Side-chain preferences of a minibinder against a nitrile hydratase beta subunit

The target was a nitrile hydratase beta subunit from Enterobacterales, or possibly one domain of it: MKPTSLKPGQRVVIAPEFGTEVERGTFIRRVPRYYGKPAYCIVRVDGYAGLHGEDDLGDTHYSDYAVSRRFQLEGKNNG

The starting design was a minibinder of 88 residues: SQAIRDAFRLVKIAQRHLKRALAILPESAIKTLKNVDKLKTLFAQFLKAAKAGDEKQILRLSQQIPATMAKFVEEAEEAAHKVEKAHQ

Structure prediction before any mutation:
């Protein structure tokens, strides 16, 4: 899906790069490109909450390429 | 058994750590990491052992995966540091 079409609070299903388990999360915001640093999306991934301690909400950075290839809005055919 | 349940939990946690770490790195950097393919292979072997009920293999892989994950973390931290320096 197009990374710039995501809005804060939207639920997403993220296809796995390996294995069979999808990840589900909440889109937080997109950080636009800045002086050679590529844009990325911040997603609060349900399954990553707590991995690095109690204060870890599961916020993860995804490239625009990853969003384009692997993301769907929750409730689509793959979700 | 408790040991088998612990093995499944440990491997699931390790898999999530790998997936999360790979989300940050550029695809070109991921291709240079020697332990990504090793970990993907070990996770596939674990799934096969789990489907077959091969308890010895399940326990063996649950020890081998963390050791390989430690090598991946060292490798990934070095790769991330080099990318950061290239942008300075």
């Amino acid at each position: 899906m197009k990374p710039t079409s995501l809005k804060p609070g939207q639920r997403v299903v993220i296809a796995p790069e390996f294995g069979t388990e999808v990840e589900r999360g909440t889109f937080i915001r997109r950080v636009p490109r800045y002086y050679g640093k590529p844009a990325y999306c911040i997603v609060r991934v349900d399954g990553y909450a707590g991995l690095h301690g109690e204060d870890d909400l599961g916020d993860t950075h995804y490239s625009d390429y990853a969003v384009s290839r692997r993301f769907q809005l929750e409730g689509k055919n793959n979700g | 058994s408790q040991a088998i349940r612990d093995a499944f939990r440990l491997v699931k946690i390790a898999q999530r750590h790998l997936k999360r770490a790979l989300a940050i790195l550029p695809e070109s950097a991921i291709k240079t990491l020697k332990n990504v393919d090793k970990l993907k292979t070990l996770f596939a072997q674990f799934l096969k052992a789990a489907k077959a009920g091969d308890e010895k293999q399940i326990l063996r892989l649950s020890q081998q995966i963390p050791a390989t994950m430690a090598k991946f973390v060292e490798e990934a931290e070095e790769a991330a540091h080099k990318v950061e320096k290239a942008h300075q």

The site comprised the target's loop residue Phe18, a stretch including Gly47, Tyr48, Leu51 and Asp56, and a strand from Asp59 to Tyr62. The binder met it mainly with helix 1, while helix 3 also reached the target's Phe18. Every structure and binding outcome described here was computed rather than measured.

The first trial, I13L, altered a helix 1 residue that grazed the target's Leu51. Predicted binding was essentially unchanged, and the starting design remained the current lead. Leucine made the same marginal contact.

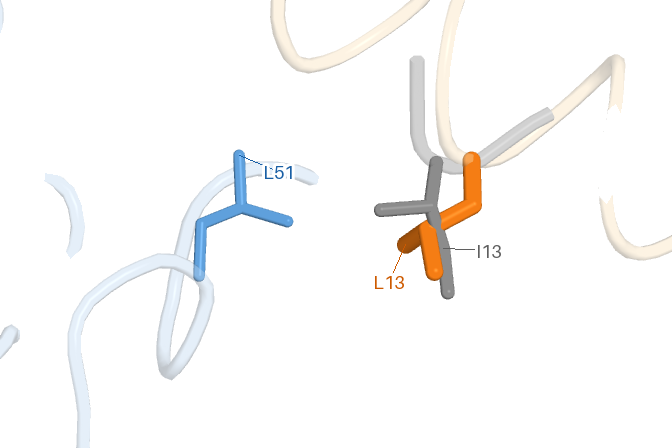
I13L beside the target's Leu51, with the old side chain gray, the new one orange and target residues blue. Throughout, dashed lines are the polar contacts of just the one model drawn; the text counts only contacts that most of the models share.

The second trial combined L18I and L22Q. The binder's Leu18 had rested against the target's Phe18, while Leu22 brushed that ring and the target's Glu17. The pair was disfavored by the calculation. No reliable complex emerged, so neither mutation could be singled out.

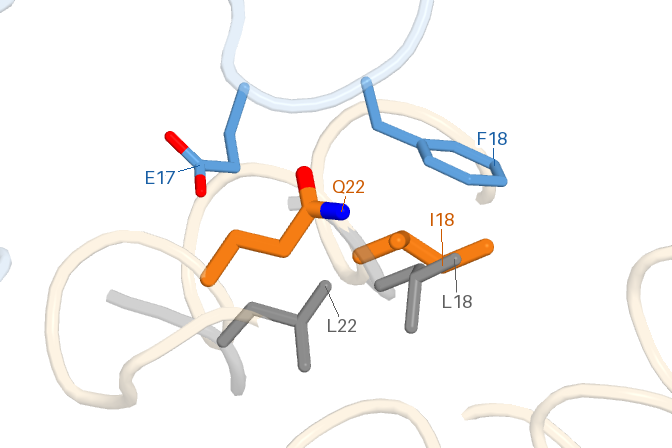
L18I and L22Q with the target's Glu17 and Phe18.

The third trial paired R20N with K40R. In helix 1, Arg20 had formed a salt bridge with the target's Asp56 and hydrogen bonds with its Thr60 and Asp59 backbone; in helix 3, Lys40 had touched the target's Phe18. The variant was predicted to bind far more tightly and became the current lead. The binder shifted, with Asn20 hydrogen bonding to the target's His61 backbone and Arg40 still against its Phe18. The binder's Arg9 and Lys12 gained hydrogen bonds to the target backbone at Leu51 and Gly47, respectively. This new seating may explain the gain, although the two mutations were not separated.

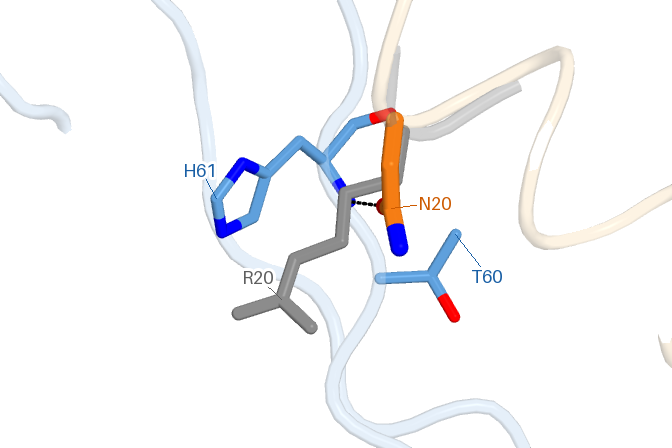
R20N with the target's Thr60 and His61, the old binder laid onto the new pose.

K12D reversed the charge of the binder's Lys12, which lay against the target's Tyr48 and Leu51 besides bonding to Gly47. Predicted binding was much weaker, and the binder could not be placed with confidence. Aspartate probably lacked the reach to preserve those contacts.

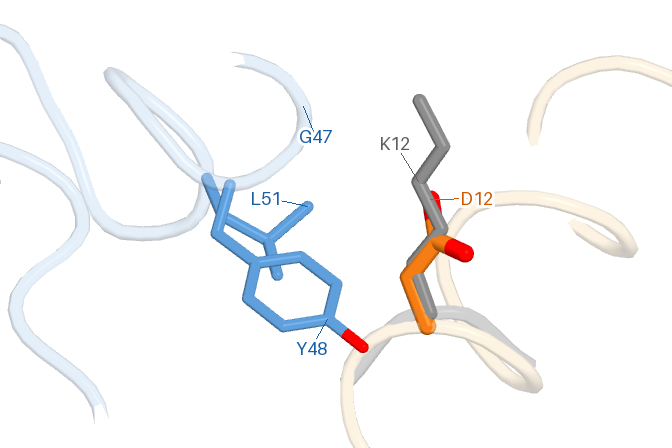
K12D laid onto the earlier pose, with the target's Gly47, Tyr48 and Leu51.

K12F replaced the same lysine with an aromatic ring. It came out far behind in the prediction, with no dependable pose. Hydrophobic bulk was apparently no substitute for a flexible chain ending in a positively charged hydrogen bond donor.

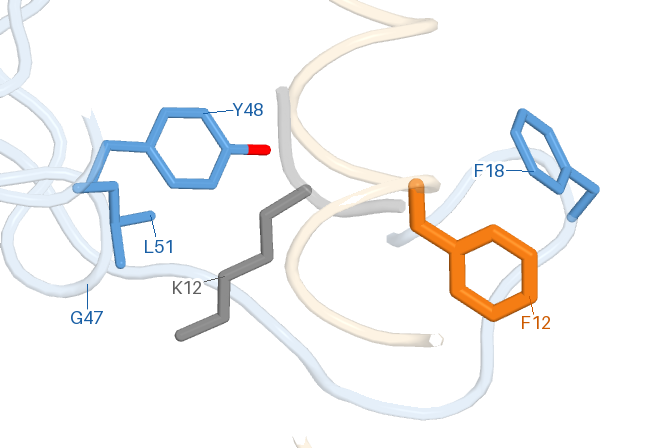
K12F with the target's Phe18, Gly47, Tyr48 and Leu51.

L18F enlarged the binder leucine that rested on the target's Phe18. The calculation favored it, and it was carried forward. The two phenylalanines lay together, suggesting a benefit from aromatic packing. Elsewhere, the binder's Lys19 gained a hydrogen bond to the target's Tyr62, while Lys12 lost its bond to the target's Gly47.

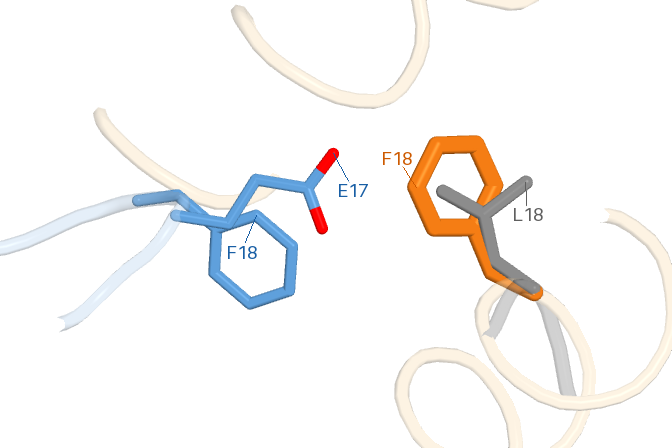
L18F with the target's Glu17 and Phe18.

L47E put an acid in place of a helix 3 leucine that also touched the target's Phe18. Predicted binding was stronger, and the mutation joined R20N, K40R and L18F in the current lead. Glutamate lay along the target's Gly19 and Glu21 and hydrogen bonded to that loop's backbone at Thr20 and Glu21. These bonds, with a new one from the binder's Gln15 to the target's Tyr48, plausibly outweighed repulsion from Glu21.

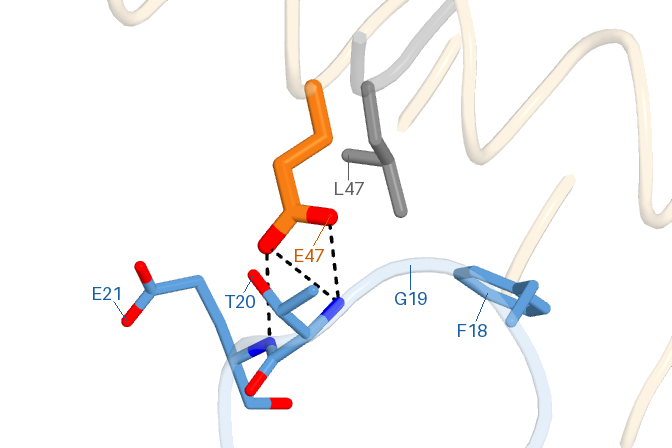
L47E with the target's Phe18, Gly19, Thr20 and Glu21.

H87Q changed a helix 4 histidine that hydrogen bonded to the target's Arg33 and touched its Gly36. The variant came out about level in the prediction and was not retained. Glutamine touched Arg33 without the bond, which therefore seemed to contribute little.

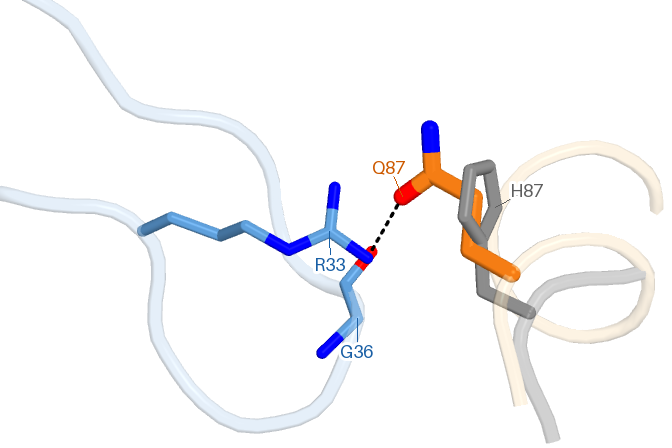
H87Q with the target's Arg33 and Gly36.

The ninth trial combined R16Y and N20V. The binder's Arg16 by then occupied Arg20's former place, lying on the target's Tyr48, Gly58 and Thr60, pairing with Asp56 and bonding to the Asp59 backbone. Asn20 held the target's His61 backbone. The variant was predicted to bind far more weakly. Tyrosine touched the target's His52 and Thr60, and valine its His61, but both positions lost their polar bonds, and either loss could have mattered.

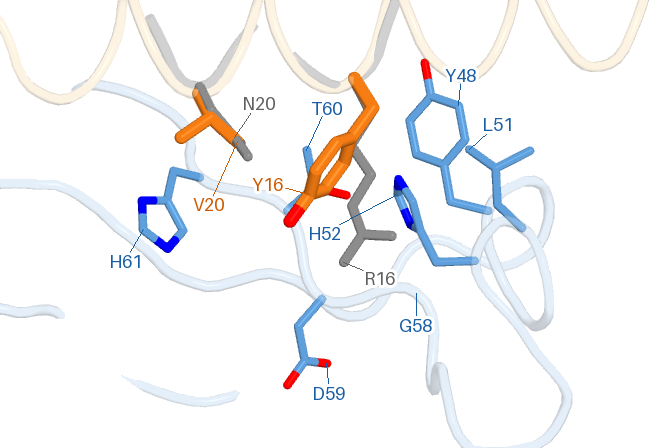
R16Y and N20V with target residues including His52, Asp59, Thr60 and His61.

R40M and E84S were tried together. The binder's Arg40 had contacted the target's Phe18 and formed a salt bridge with its Glu17, while Glu84 in helix 4 touched the target's Lys37. Predicted binding was weaker. Methionine kept only the Phe18 contact and serine made no lasting one, so the cost may have arisen at either position.

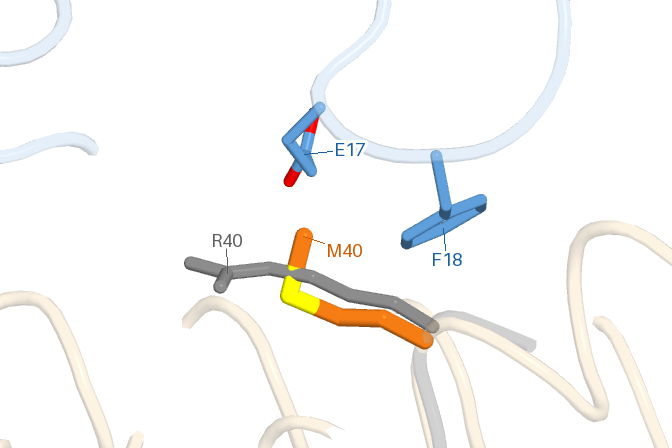
R40M with the target's Glu17 and Phe18.

Next, Q15F accompanied R40L, replacing the same arginine along with the binder's Gln15, which touched the target's Phe18 and hydrogen bonded to its Tyr48. The calculation strongly disfavored the pair. Phenylalanine retained Phe18 but lost Tyr48, and leucine had no consistent partner. The loss of two polar links was a likely cause.

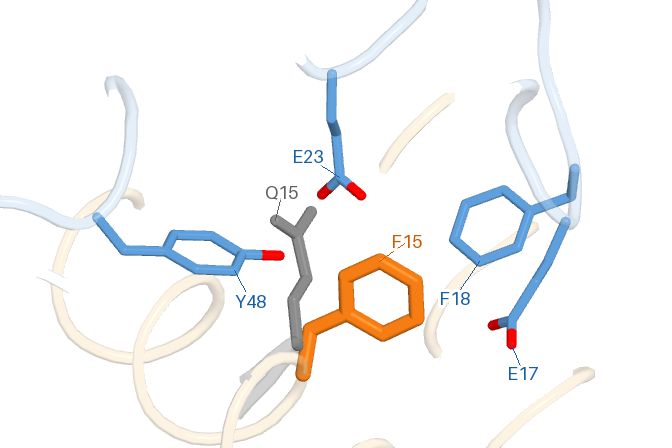
Q15F with the target's Glu17, Phe18, Glu23 and Tyr48.

Q15Y changed that glutamine alone. The variant came out far behind in the prediction. Tyrosine touched the target's Phe18 but not its Tyr48, and the binder's Phe18 and Lys19 both lost contact with the target's Phe18. A ring at position 15 may have crowded its neighbors while sacrificing the hydrogen bond.

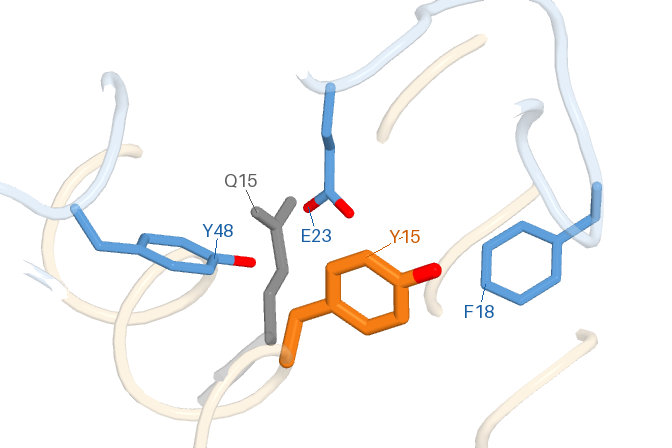
Q15Y with the target's Phe18, Glu23 and Tyr48.

K12Y returned to the binder lysine, which still lay against the target's Tyr48 and Leu51. Predicted binding was far weaker, and no trustworthy pose was obtained. Since the current lead already lacked the bond to the target's Gly47, lysine's charge or slender shape seemed the better explanation for all three results at this position.

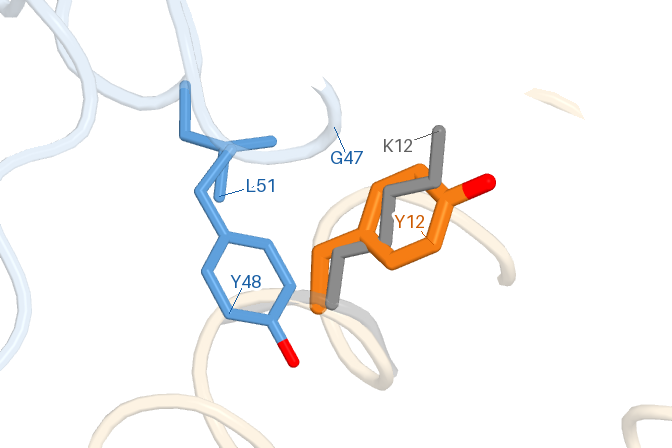
K12Y laid onto the earlier pose, with the target's Gly47, Tyr48 and Leu51.

N20T and E84L altered the binder residues that bonded to the target's His61 backbone and touched its Lys37, respectively. This variant was predicted to bind much more weakly. Both new side chains kept their neighbors, but the hydrogen bond disappeared. Threonine, like valine, may have been unable to replace the asparagine amide, though neither was tested alone.

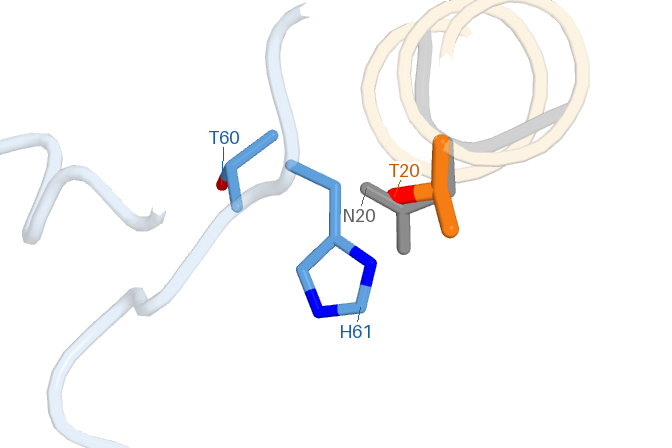
N20T with the target's Thr60 and His61.

K51H replaced a helix 3 lysine that hydrogen bonded to the target's Thr20 and formed a salt bridge with its Glu21. The calculation showed no clear preference, and the current lead stood. Histidine hydrogen bonded to Glu21, perhaps compensating for the lost interactions.

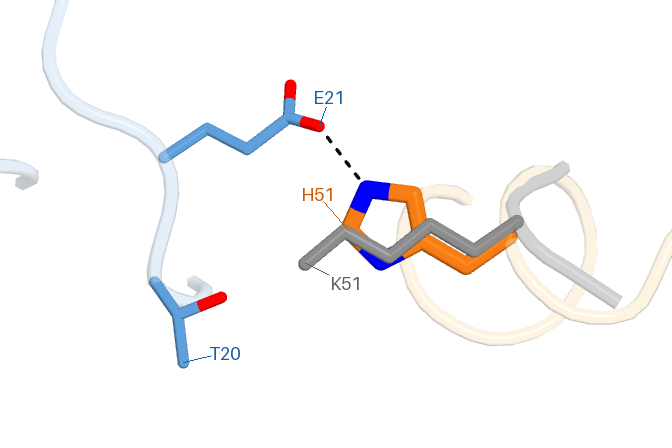
K51H with the target's Thr20 and Glu21.

R16N shortened the binder arginine that reached the target's Asp56 and Asp59 backbone. It was heavily disfavored by the calculation, leaving the pose uncertain. Asparagine presumably had neither the length nor the charge to serve there.

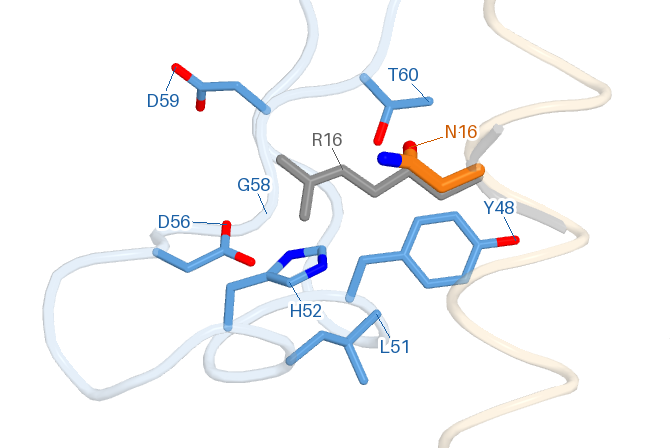
R16N laid onto the earlier pose, with target residues including Tyr48, Asp56 and Asp59.

E27W replaced a helix 2 glutamate that lay against the target's Tyr65. It came out behind in the prediction. Tryptophan found no stable contact, suggesting that the large ring could not take advantage of the neighboring tyrosine.

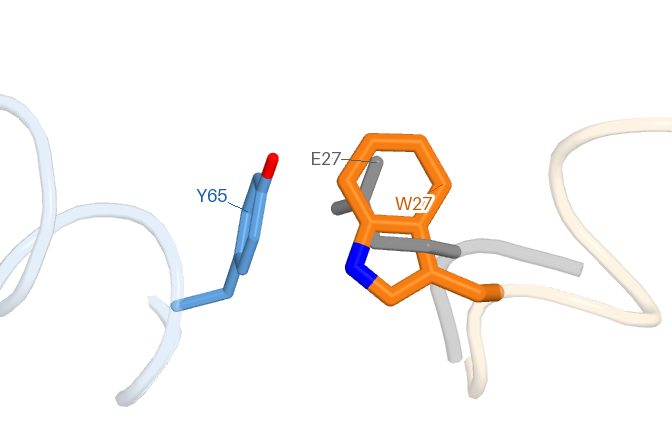
E27W with the target's Tyr65.

R16Y was then tried alone, removing the binder's partner for the target's Asp56 while keeping Asn20. Predicted binding was much weaker, so this mutation could have sufficed for the ninth trial's result. Tyrosine contacted the target's Tyr48, Leu51, His52 and Thr60 and even bonded to its Asp59 backbone. The missing salt bridge was thus a likely cause, although the binder's Gln15 also lost hold of the target's Tyr48.

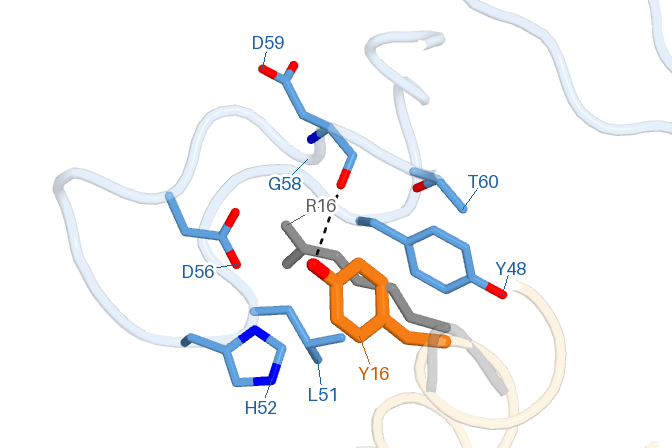
R16Y with target residues including Tyr48, His52, Asp56 and Asp59.

The best design of the series carried L18F, R20N, K40R and L47E, had a confidently modelled interface, and was predicted to bind far more tightly than the start: SQAIRDAFRLVKIAQRHFKNALAILPESAIKTLKNVDKLRTLFAQFEKAAKAGDEKQILRLSQQIPATMAKFVEEAEEAAHKVEKAHQ

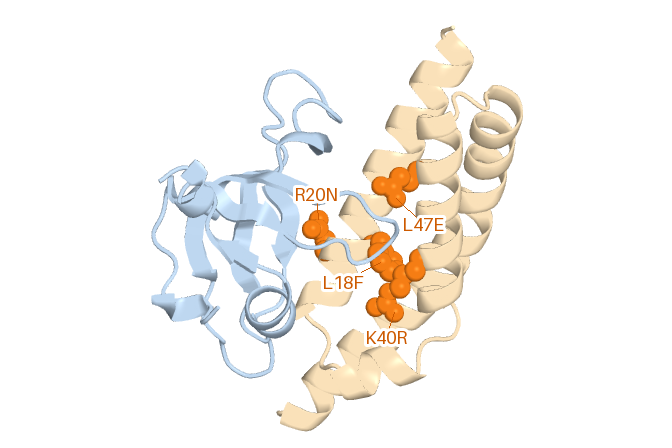
The final complex, with the target pale blue, the binder pale orange and side chains that differ from the start as orange spheres.

Overall, the predictions favored an interface carried by helix 1: lysine at 12 against the target's Tyr48 and Leu51, glutamine at 15 bonded to its Tyr48, arginine at 16 paired with its Asp56, and phenylalanine at 18 against its Phe18. From helix 3, they favored glutamate at 47 bonded to the target's loop backbone. Asparagine at 20, facing the target's His61, and arginine at 40, facing its Glu17, were supported only by paired mutations. Binder positions 13, 51 and 87 each tolerated the one substitution tried. The calculations argued against aromatic rings at binder positions 12, 15, 16 and 27, and against trading the long basic side chains at 12 and 16 for short polar ones.